Target, the pyruvate dehydrogenase E2 component (dihydrolipoamide acetyltransferase) of an unclassified Variovorax, or possibly one domain of it: MPVPCRDRTIICMTDIVLDALLSEAIEAGNQALLTSWHVSEGDHVRMGQPLAQVCLLGASIDIPAPHAGMVEEIVIPAGEKFAAGDTLARLVEF

Starting design, a 64-residue minibinder: QRKKLLKAFKKILQMLIKIQFQMAYIKKNNLSSSEERREFFELMGEYESYKKEFKEVLKELKAQ

Predicted starting complex, target first:
């Protein structure tokens, strides 16, 4: 397959966000908790690799990598709560 | 039963996240081929189906 990003001089950044699904659960009066990170800034990841575990309505949910790349930034640290639309982490696609 | 509802909630949410990420990745490639557009529309259908189930399960969880 061709490179997903058309311009080699532009770093392709991906925000890890749980938007529409989380907003419906949060409207039920619950916040999501970022339980743990399985990766650190600078780590290389594969498509589908578990990045983090979050807790919502008592269910533990794995957050997979949407593509291969590198973890650029962890925005929400483990142990902190977050709301719908919040960026959890940023990835770069190679 | 709350335990059964939470199990369904987890399963549905895991599927929705996976589908959301697959769609975003295909869209990032500009949907330039008929295969990419077809795959994207199939994922959209699956996403909407799971979203409907998610809303039903969430409604039942709120009723507790």
């Amino acid at each position: 397959m061709p490179v997903p990003c058309r311009d080699r001089t532009i770093i392709c950044m991906t925000d890890i966000v749980l938007d529409a699904l989380l907003s419906e659960a949060i409207e039920a009066g619950n916040q999501a908790l970022l339980t743990s990170w399985h990766v650190s800034e600078g780590d290389h990841v594969r498509m589908g690799q578990p990045l983090a575990q979050v807790c919502l309505l008592g269910a533990s949910i794995d957050i997979p990598a949407p593509h291969a790349g590198m973890v650029e930034e962890i925005v929400i640290p483990a142990g902190e709560k977050f709301a719908a639309g919040d960026t959890l982490a940023r990835l770069v696609e190679f | 039963q709350r335990k059964k509802l939470l199990k369904a909630f987890k399963k549905i949410l895991q599927m929705l996240i996976k589908i959301q990420f697959q769609m975003a990745y295909i869209k990032k490639n500009n949907l330039s081929s008929s295969e990419e557009r077809r795959e994207f529309f199939e994922l959209m259908g699956e996403y909407e189906s799971y979203k409907k189930e998610f809303k039903e399960v969430l409604k039942e969880l709120k009723a507790q």

The site combines hydrophobic strand residues of the target (Leu56, Ile61, Ile63, Pro64) with a helical stretch around its Leu21 and the acidic side chains of its Glu24 and Glu93. Binder helix 1 supplies most of the starting interface, while helix 2 meets the target's helical stretch. All structures and all changes in binding here come from computation, not experiment. Each round mutates the parent sequence, the best binder so far, and residues belong to the binder unless assigned to the target.

Round 1, p.Gln14Lys + p.Lys28Glu + p.Phe54Tyr, gives a predicted loss. In the parent sequence, Gln14 rests on target Ile61, Phe54 rests on target Leu21, and Lys28 hydrogen-bonds to target Thr14 while pairing with target Glu93. The variant cannot be placed reliably, so its contacts are unknown. Reversing the charge at position 28 plausibly turns attraction into repulsion, though the other mutations may contribute.

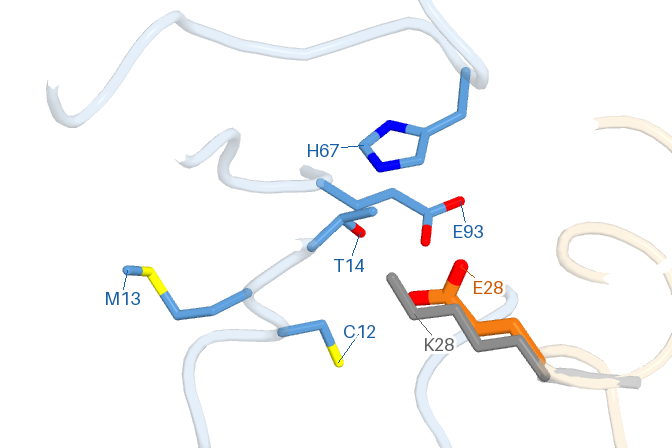
The p.Lys28Glu variant is laid onto the earlier pose, with the old side chain gray, the new one orange, and target residues including Thr14 and Glu93 blue. Here and below, any dashes link polar atoms that lie close in one sampled model; only those that persist from model to model count as bonds in the text.

Round 2 tries p.Gln14His + p.Glu36Thr + p.Lys55His, and the result is a predicted loss. His14 gives up the packing on target Ile61. His55 touches target Leu21 but reduces the salt bridge with target Glu24 to a hydrogen bond, as expected of a mostly neutral side chain. Lys28 also loses its bond to target Thr14. Position 36 has no lasting contact in either form.

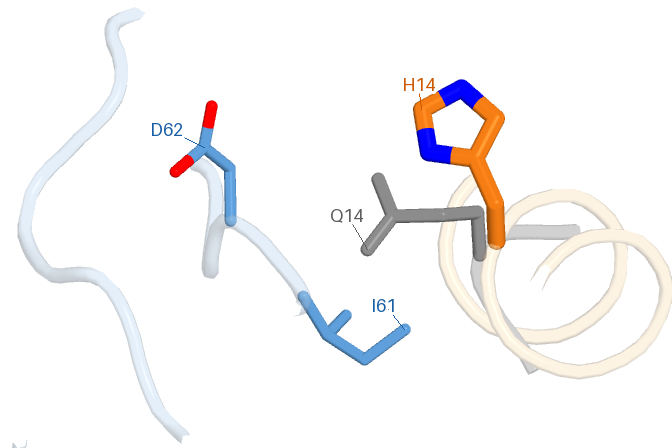
The p.Gln14His mutation is shown beside target Ile61 and Asp62.

In round 3, p.Phe9Tyr + p.Lys10Glu brings a predicted loss. The parent's Phe9 lies against target Leu56, Leu57 and Ala59, while Lys10 touches target Ile61 and bonds to the backbone of target Ser60. No dependable pose emerges for the variant. Either a hydroxyl on a nonpolar patch or a new negative charge facing an acidic target could be responsible.

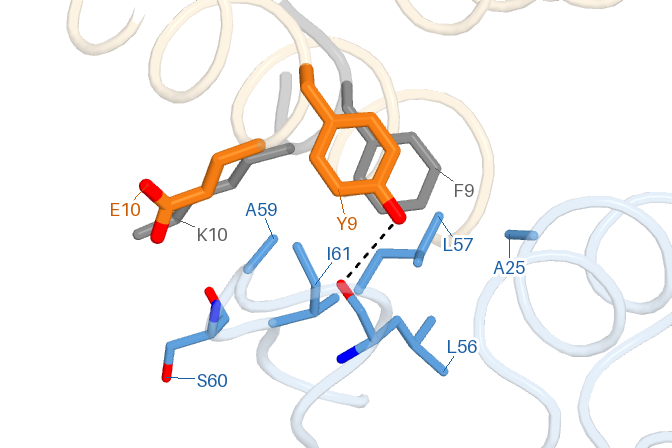
Target Leu56, Leu57, Ala59 and Ser60 are drawn around p.Phe9Tyr + p.Lys10Glu.

Round 4 combines p.Lys10Glu + p.Leu16Tyr for a predicted loss. Along with the charge reversal, a bulkier ring replaces the leucine that touches target Leu21, and the binder's placement is again uncertain. Glu10 is shared with round 3 and is the natural suspect, but neither round tests it alone.

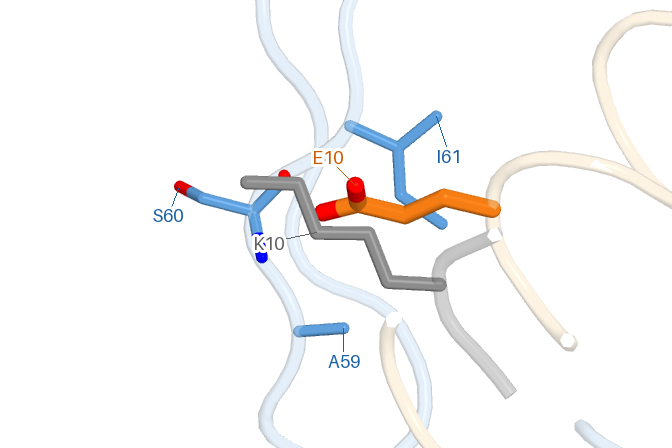
The p.Lys10Glu mutation appears with target Ala59, Ser60 and Ile61.

Round 5, p.Gln22Arg + p.Asn29Lys, yields a predicted gain and becomes the parent sequence. Neither original helix 1 residue holds a steady contact. Now Arg22 grazes target Met47 and Lys29 forms a salt bridge with target Glu93, while Leu13 picks up target Leu56. Longer, positive side chains seem to suit this end of the site, although their shares in the gain cannot be separated.

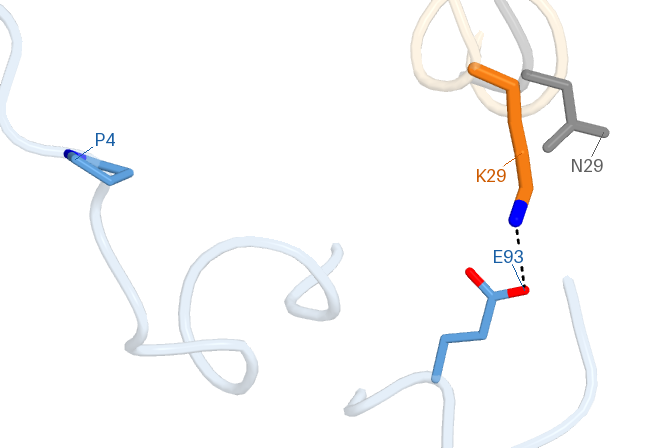
The p.Asn29Lys mutation is drawn with target Pro4 and Glu93.

With p.Phe21Leu + p.Glu36Asp + p.Leu58Arg, round 6 produces a predicted gain, and all three mutations carry forward. On helix 2, Arg58 trades leucine's packing on target Glu24 and Ala25 for a salt bridge with target Glu27. Leu21 keeps target Ile16 but releases target Ile63, Pro64 and Pro66. Ile17 and Lys18 take up target Ile63 and Pro64 respectively, suggesting that the smaller side chain lets helix 1 settle differently. Phe9 loses some packing, and Asp36 stays off the interface.

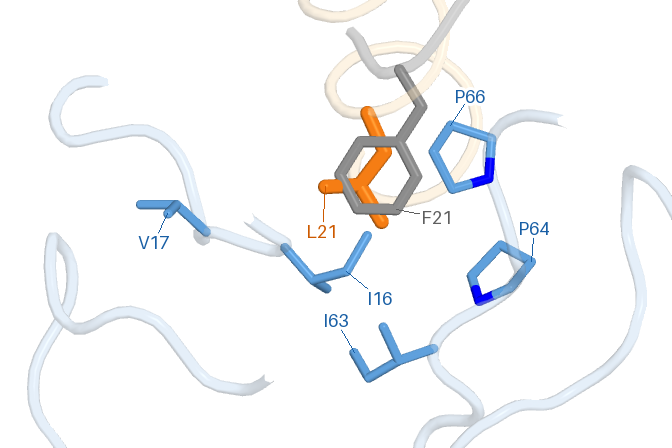
Target Ile16, Ile63, Pro64 and Pro66 frame p.Phe21Leu.

Round 7 introduces p.Phe9Ala + p.Lys29His + p.Lys51Met, leaving predicted binding about level and the parent sequence in place. Ala9 lets go of target Leu57, and Met51 touches target Ala25 where lysine touches target Leu21. His29 hydrogen-bonds to target Glu93, which Lys29 no longer steadily engages in this parent. These changes may cancel, or each may matter little.

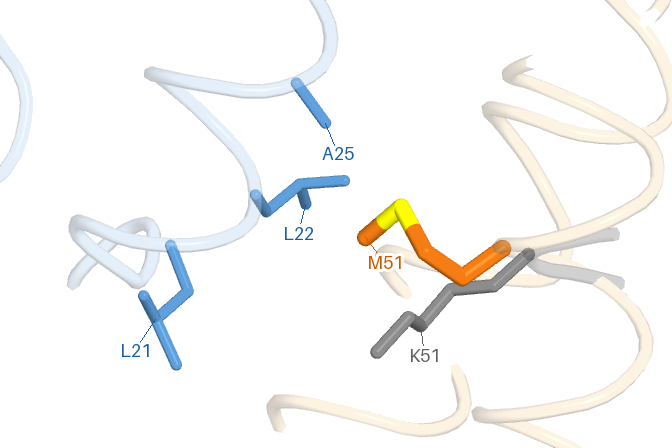
The p.Lys51Met mutation is shown near target Leu21, Leu22 and Ala25.

Round 8, p.Arg22Ile + p.Lys28Val + p.Arg58Leu, comes out as a predicted loss. Ile22 packs against target Met47 and Pro66 but cannot supply arginine's hydrogen bond to that proline's backbone. Val28 drops the bond to the backbone of target Met13, and Leu58 exchanges the salt bridge with target Glu27 for packing on target Glu24. Nonpolar contact apparently does not make up for the polar interactions and positive charge removed.

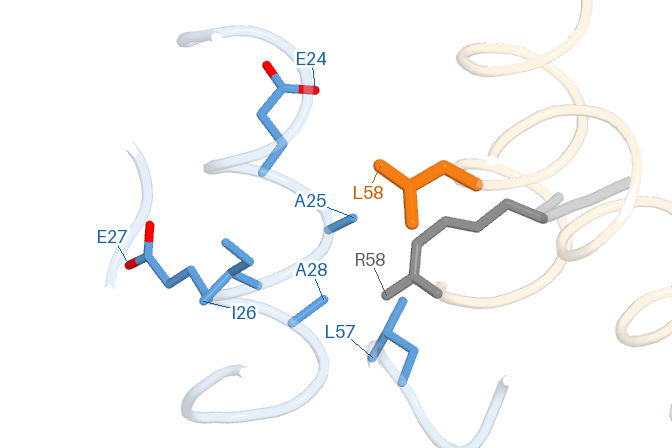
The p.Arg58Leu mutation appears beside target Glu24, Ala25 and Glu27.

For p.Arg22Gln + p.Tyr25Gln + p.Ser32Gly, round 9 returns a predicted loss. Gln22 only brushes target Met47 and lacks the backbone bond to target Pro66. Gln25 still touches target His67 and bonds to target Glu93, but without the ring's packing against that glutamate. Reduced packing is a reasonable explanation. Loop position 32 has no steady contact before or after, though glycine could add flexibility.

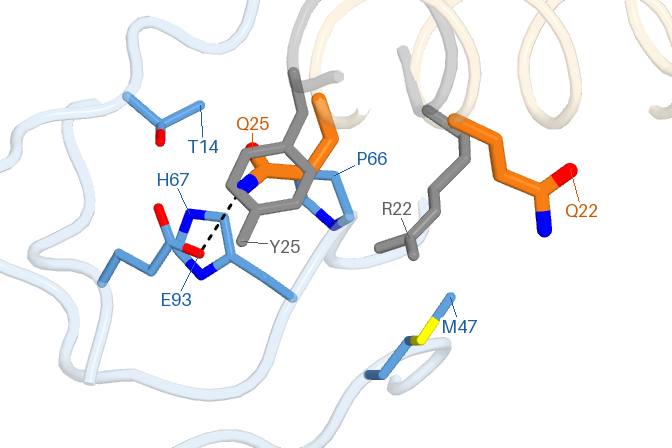
Target Met47, Pro66, His67 and Glu93 accompany p.Arg22Gln + p.Tyr25Gln.

Round 10 tests p.Lys10Thr + p.Leu21Phe and shows a predicted loss. The short Thr10 skims the target strand and loses lysine's bond to the backbone of target Ser60. Phe21 spreads over target Ile16, Leu18, Ile63, Pro64 and Pro66, yet Ile17, Lys18 and Gln20 each lose packing. This partly reverses round 6 and suggests that the large ring makes its contacts at its neighbours' expense, although Thr10 could also explain the result.

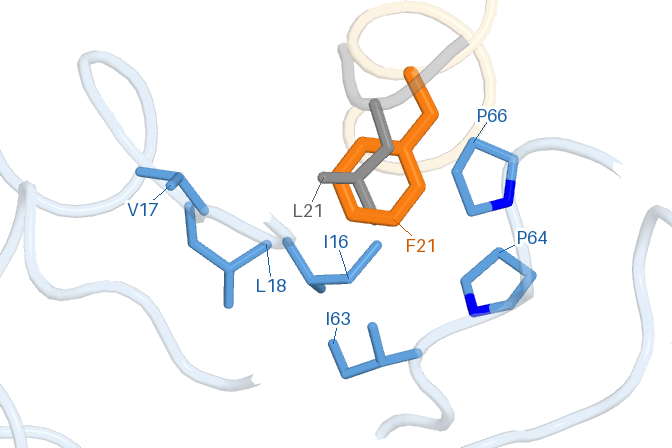
The p.Leu21Phe mutation is drawn among target Ile16, Leu18, Ile63, Pro64 and Pro66.

In round 11, p.Gln14Lys + p.Arg22Phe + p.Arg58Trp leads to a predicted loss. Lys14, Phe22 and Trp58 all find packing, on target Ile61, Met47 and Leu57 respectively. Gone, however, are the backbone hydrogen bonds to target Asp62 and Pro66 and the salt bridge with target Glu27. As in round 8, packing seems a poor substitute for well-placed polar groups.

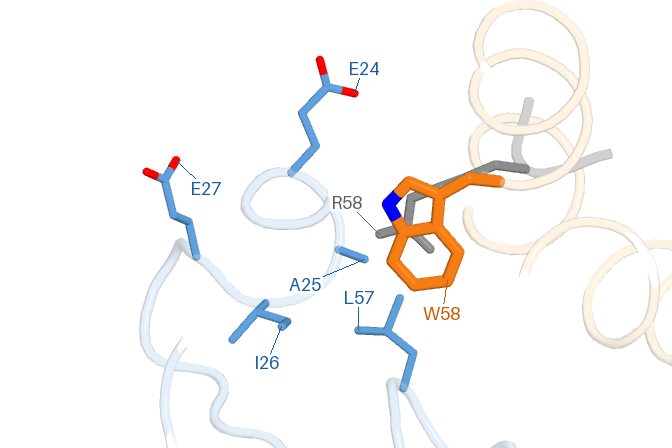
The p.Arg58Trp mutation is shown with target Glu24, Glu27 and Leu57.

Round 12, p.Lys18Thr + p.Gln20Gly + p.Lys28Gln, gives a predicted gain and is adopted as the parent sequence. Thr18 keeps the contact with target Pro64, and Gln28 bonds to target Thr14 in place of the backbone of target Met13. Gly20 forfeits hydrogen bonds to the backbone of target Val17 and Asp19, so the local contacts do not readily explain the outcome. A small shift in pose may help, since Leu21 now reaches target Pro64, Tyr25 meets target Pro66, and Arg58 bonds to the backbone of target Ala25.

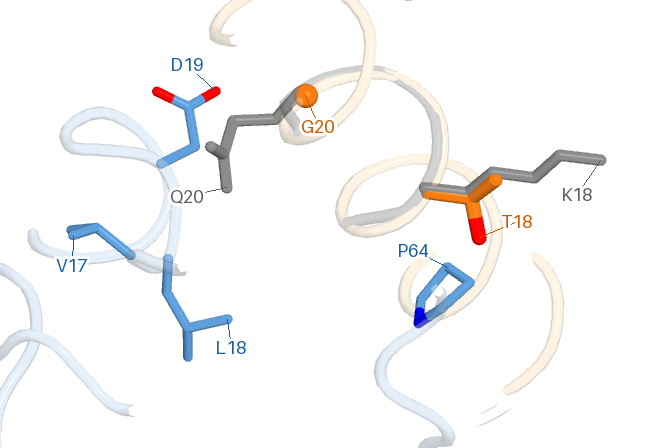
Target Val17, Leu18, Asp19 and Pro64 are drawn with p.Lys18Thr + p.Gln20Gly.

After p.Leu13Ile + p.Glu42Met + p.Val57Thr in round 13, predicted binding is essentially unchanged, and the mutations are not kept. Ile13 retains target Leu22, Leu57 and Ile61 but misses target Leu56, so this hydrophobic patch appears to accept either isomer. Positions 42 and 57 on helix 2 make no lasting contact with the target in either design.

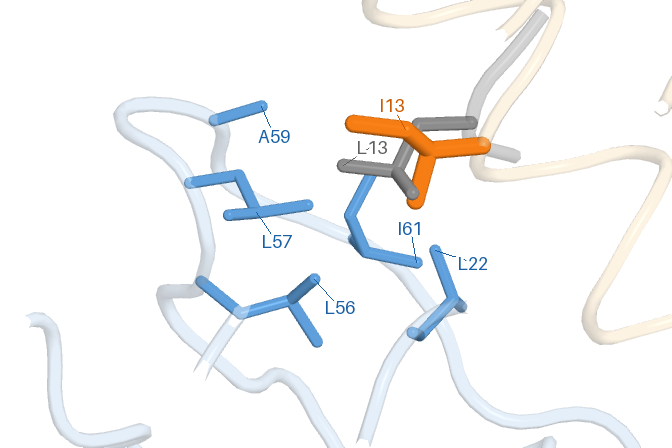
The p.Leu13Ile mutation sits among target Leu22, Leu56, Leu57 and Ile61.

Round 14 applies p.Phe9Arg + p.Leu16Ala with no clear predicted change, so the parent sequence stands. Arg9 preserves the packing on target Leu57 and adds a bond to its backbone. Ala16 leaves target Leu22 and only grazes target Leu21. The new bond may offset the lost packing, and together with round 7 this suggests that position 9 need not be aromatic.

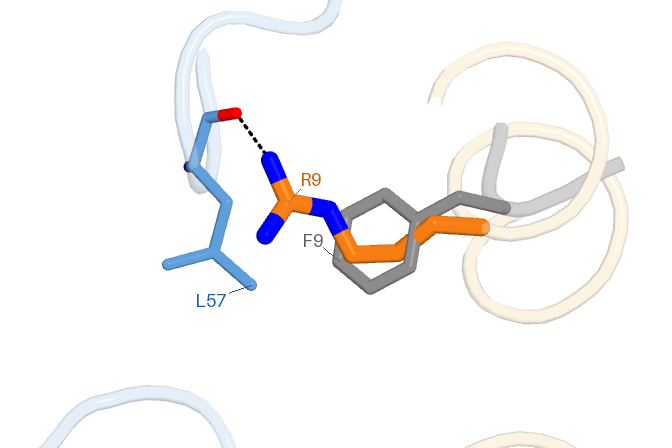
The p.Phe9Arg mutation is shown next to target Leu57.

Round 15, p.Lys10Glu + p.Tyr25Leu, results in a predicted loss. Leu25 still lies on target Pro66 and His67 but has no hydroxyl to offer target Glu93, and the bonds from Gln28 to target Thr14 and from Arg58 to target Ala25 also disappear. Glu10 keeps target Ala59 and even bonds to the backbone of target Ser60, so any cost there may come from its charge.

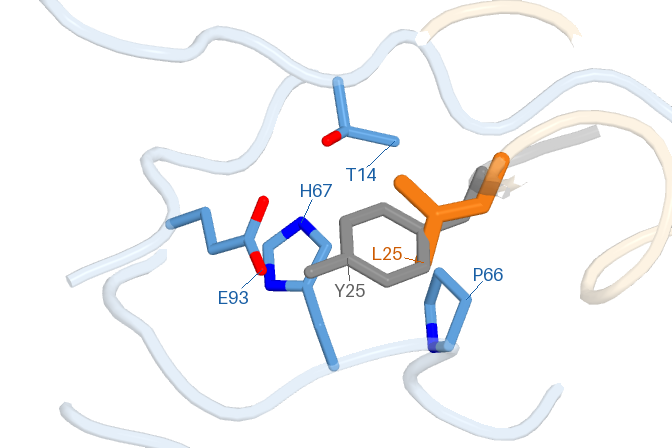
Target Thr14, Pro66, His67 and Glu93 surround p.Tyr25Leu.

In round 16, p.Gln28Lys + p.Phe54Ser registers a predicted loss. Lys28 switches from target Thr14 back to the backbone of target Met13, while the small, polar Ser54 loses the ring's contact with target Ala25. Removing the phenylalanine could also loosen the binder's own helix packing, but the two mutations' effects are not separable.

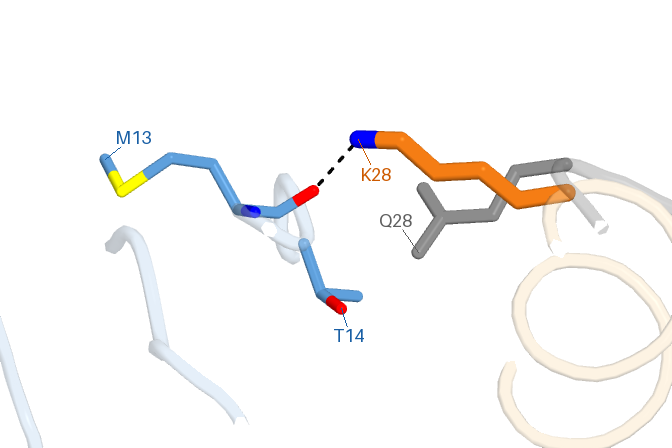
The p.Gln28Lys mutation appears with target Met13 and Thr14.

The best design overall is that of round 12, which carries the mutations of rounds 5, 6 and 12 and shows a large predicted gain over the start, with a confidently modelled interface: QRKKLLKAFKKILQMLITIGLRMAYIKQKNLSSSEDRREFFELMGEYESYKKEFKEVRKELKAQ

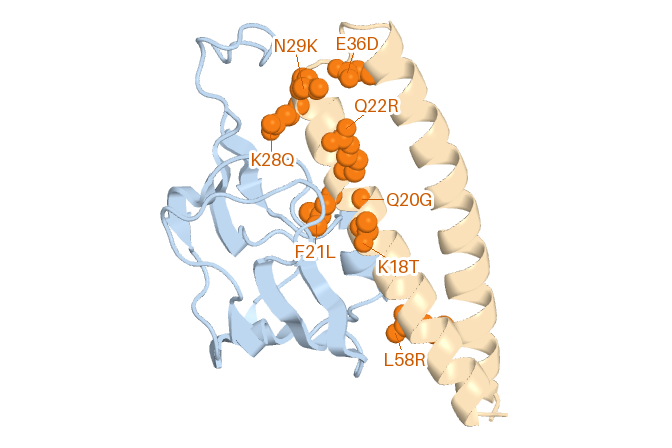
The whole final complex is shown with the target pale blue, the binder pale orange, and side chains that differ from the start as orange spheres.

The predictions favor a helix 1 with an aliphatic centre. Leu13, Leu16 and Ile17 cover the patch formed by target Leu18, Leu22, Leu56, Leu57 and Ile61, while Thr18 and Leu21 meet target Pro64. Leucine fares better than phenylalanine at position 21 in both comparisons, always alongside other mutations. Position 9 looks tolerant, position 13 accepts isoleucine, and position 20 can do without a side chain.

Around that centre, the favored side chains make hydrogen bonds: Gln14 to the backbone of target Asp62, Arg22 to the backbone of target Pro66, Tyr25 to target Glu93, and Gln28 to target Thr14. On helix 2, aromatic Tyr47 and Phe54 cover target Leu21 and Ala25. Arginine suits position 58, pairing with target Glu27 in the round 6 design and bonding to the backbone of target Ala25 in the final one.

Every round changes several residues, so what to avoid is an inference from combinations. The predictions disfavor glutamate at positions 10 and 28, hydrophobic replacements for Arg22 and Arg58, lysine or histidine in place of Gln14, and removal of the rings at positions 25 and 54.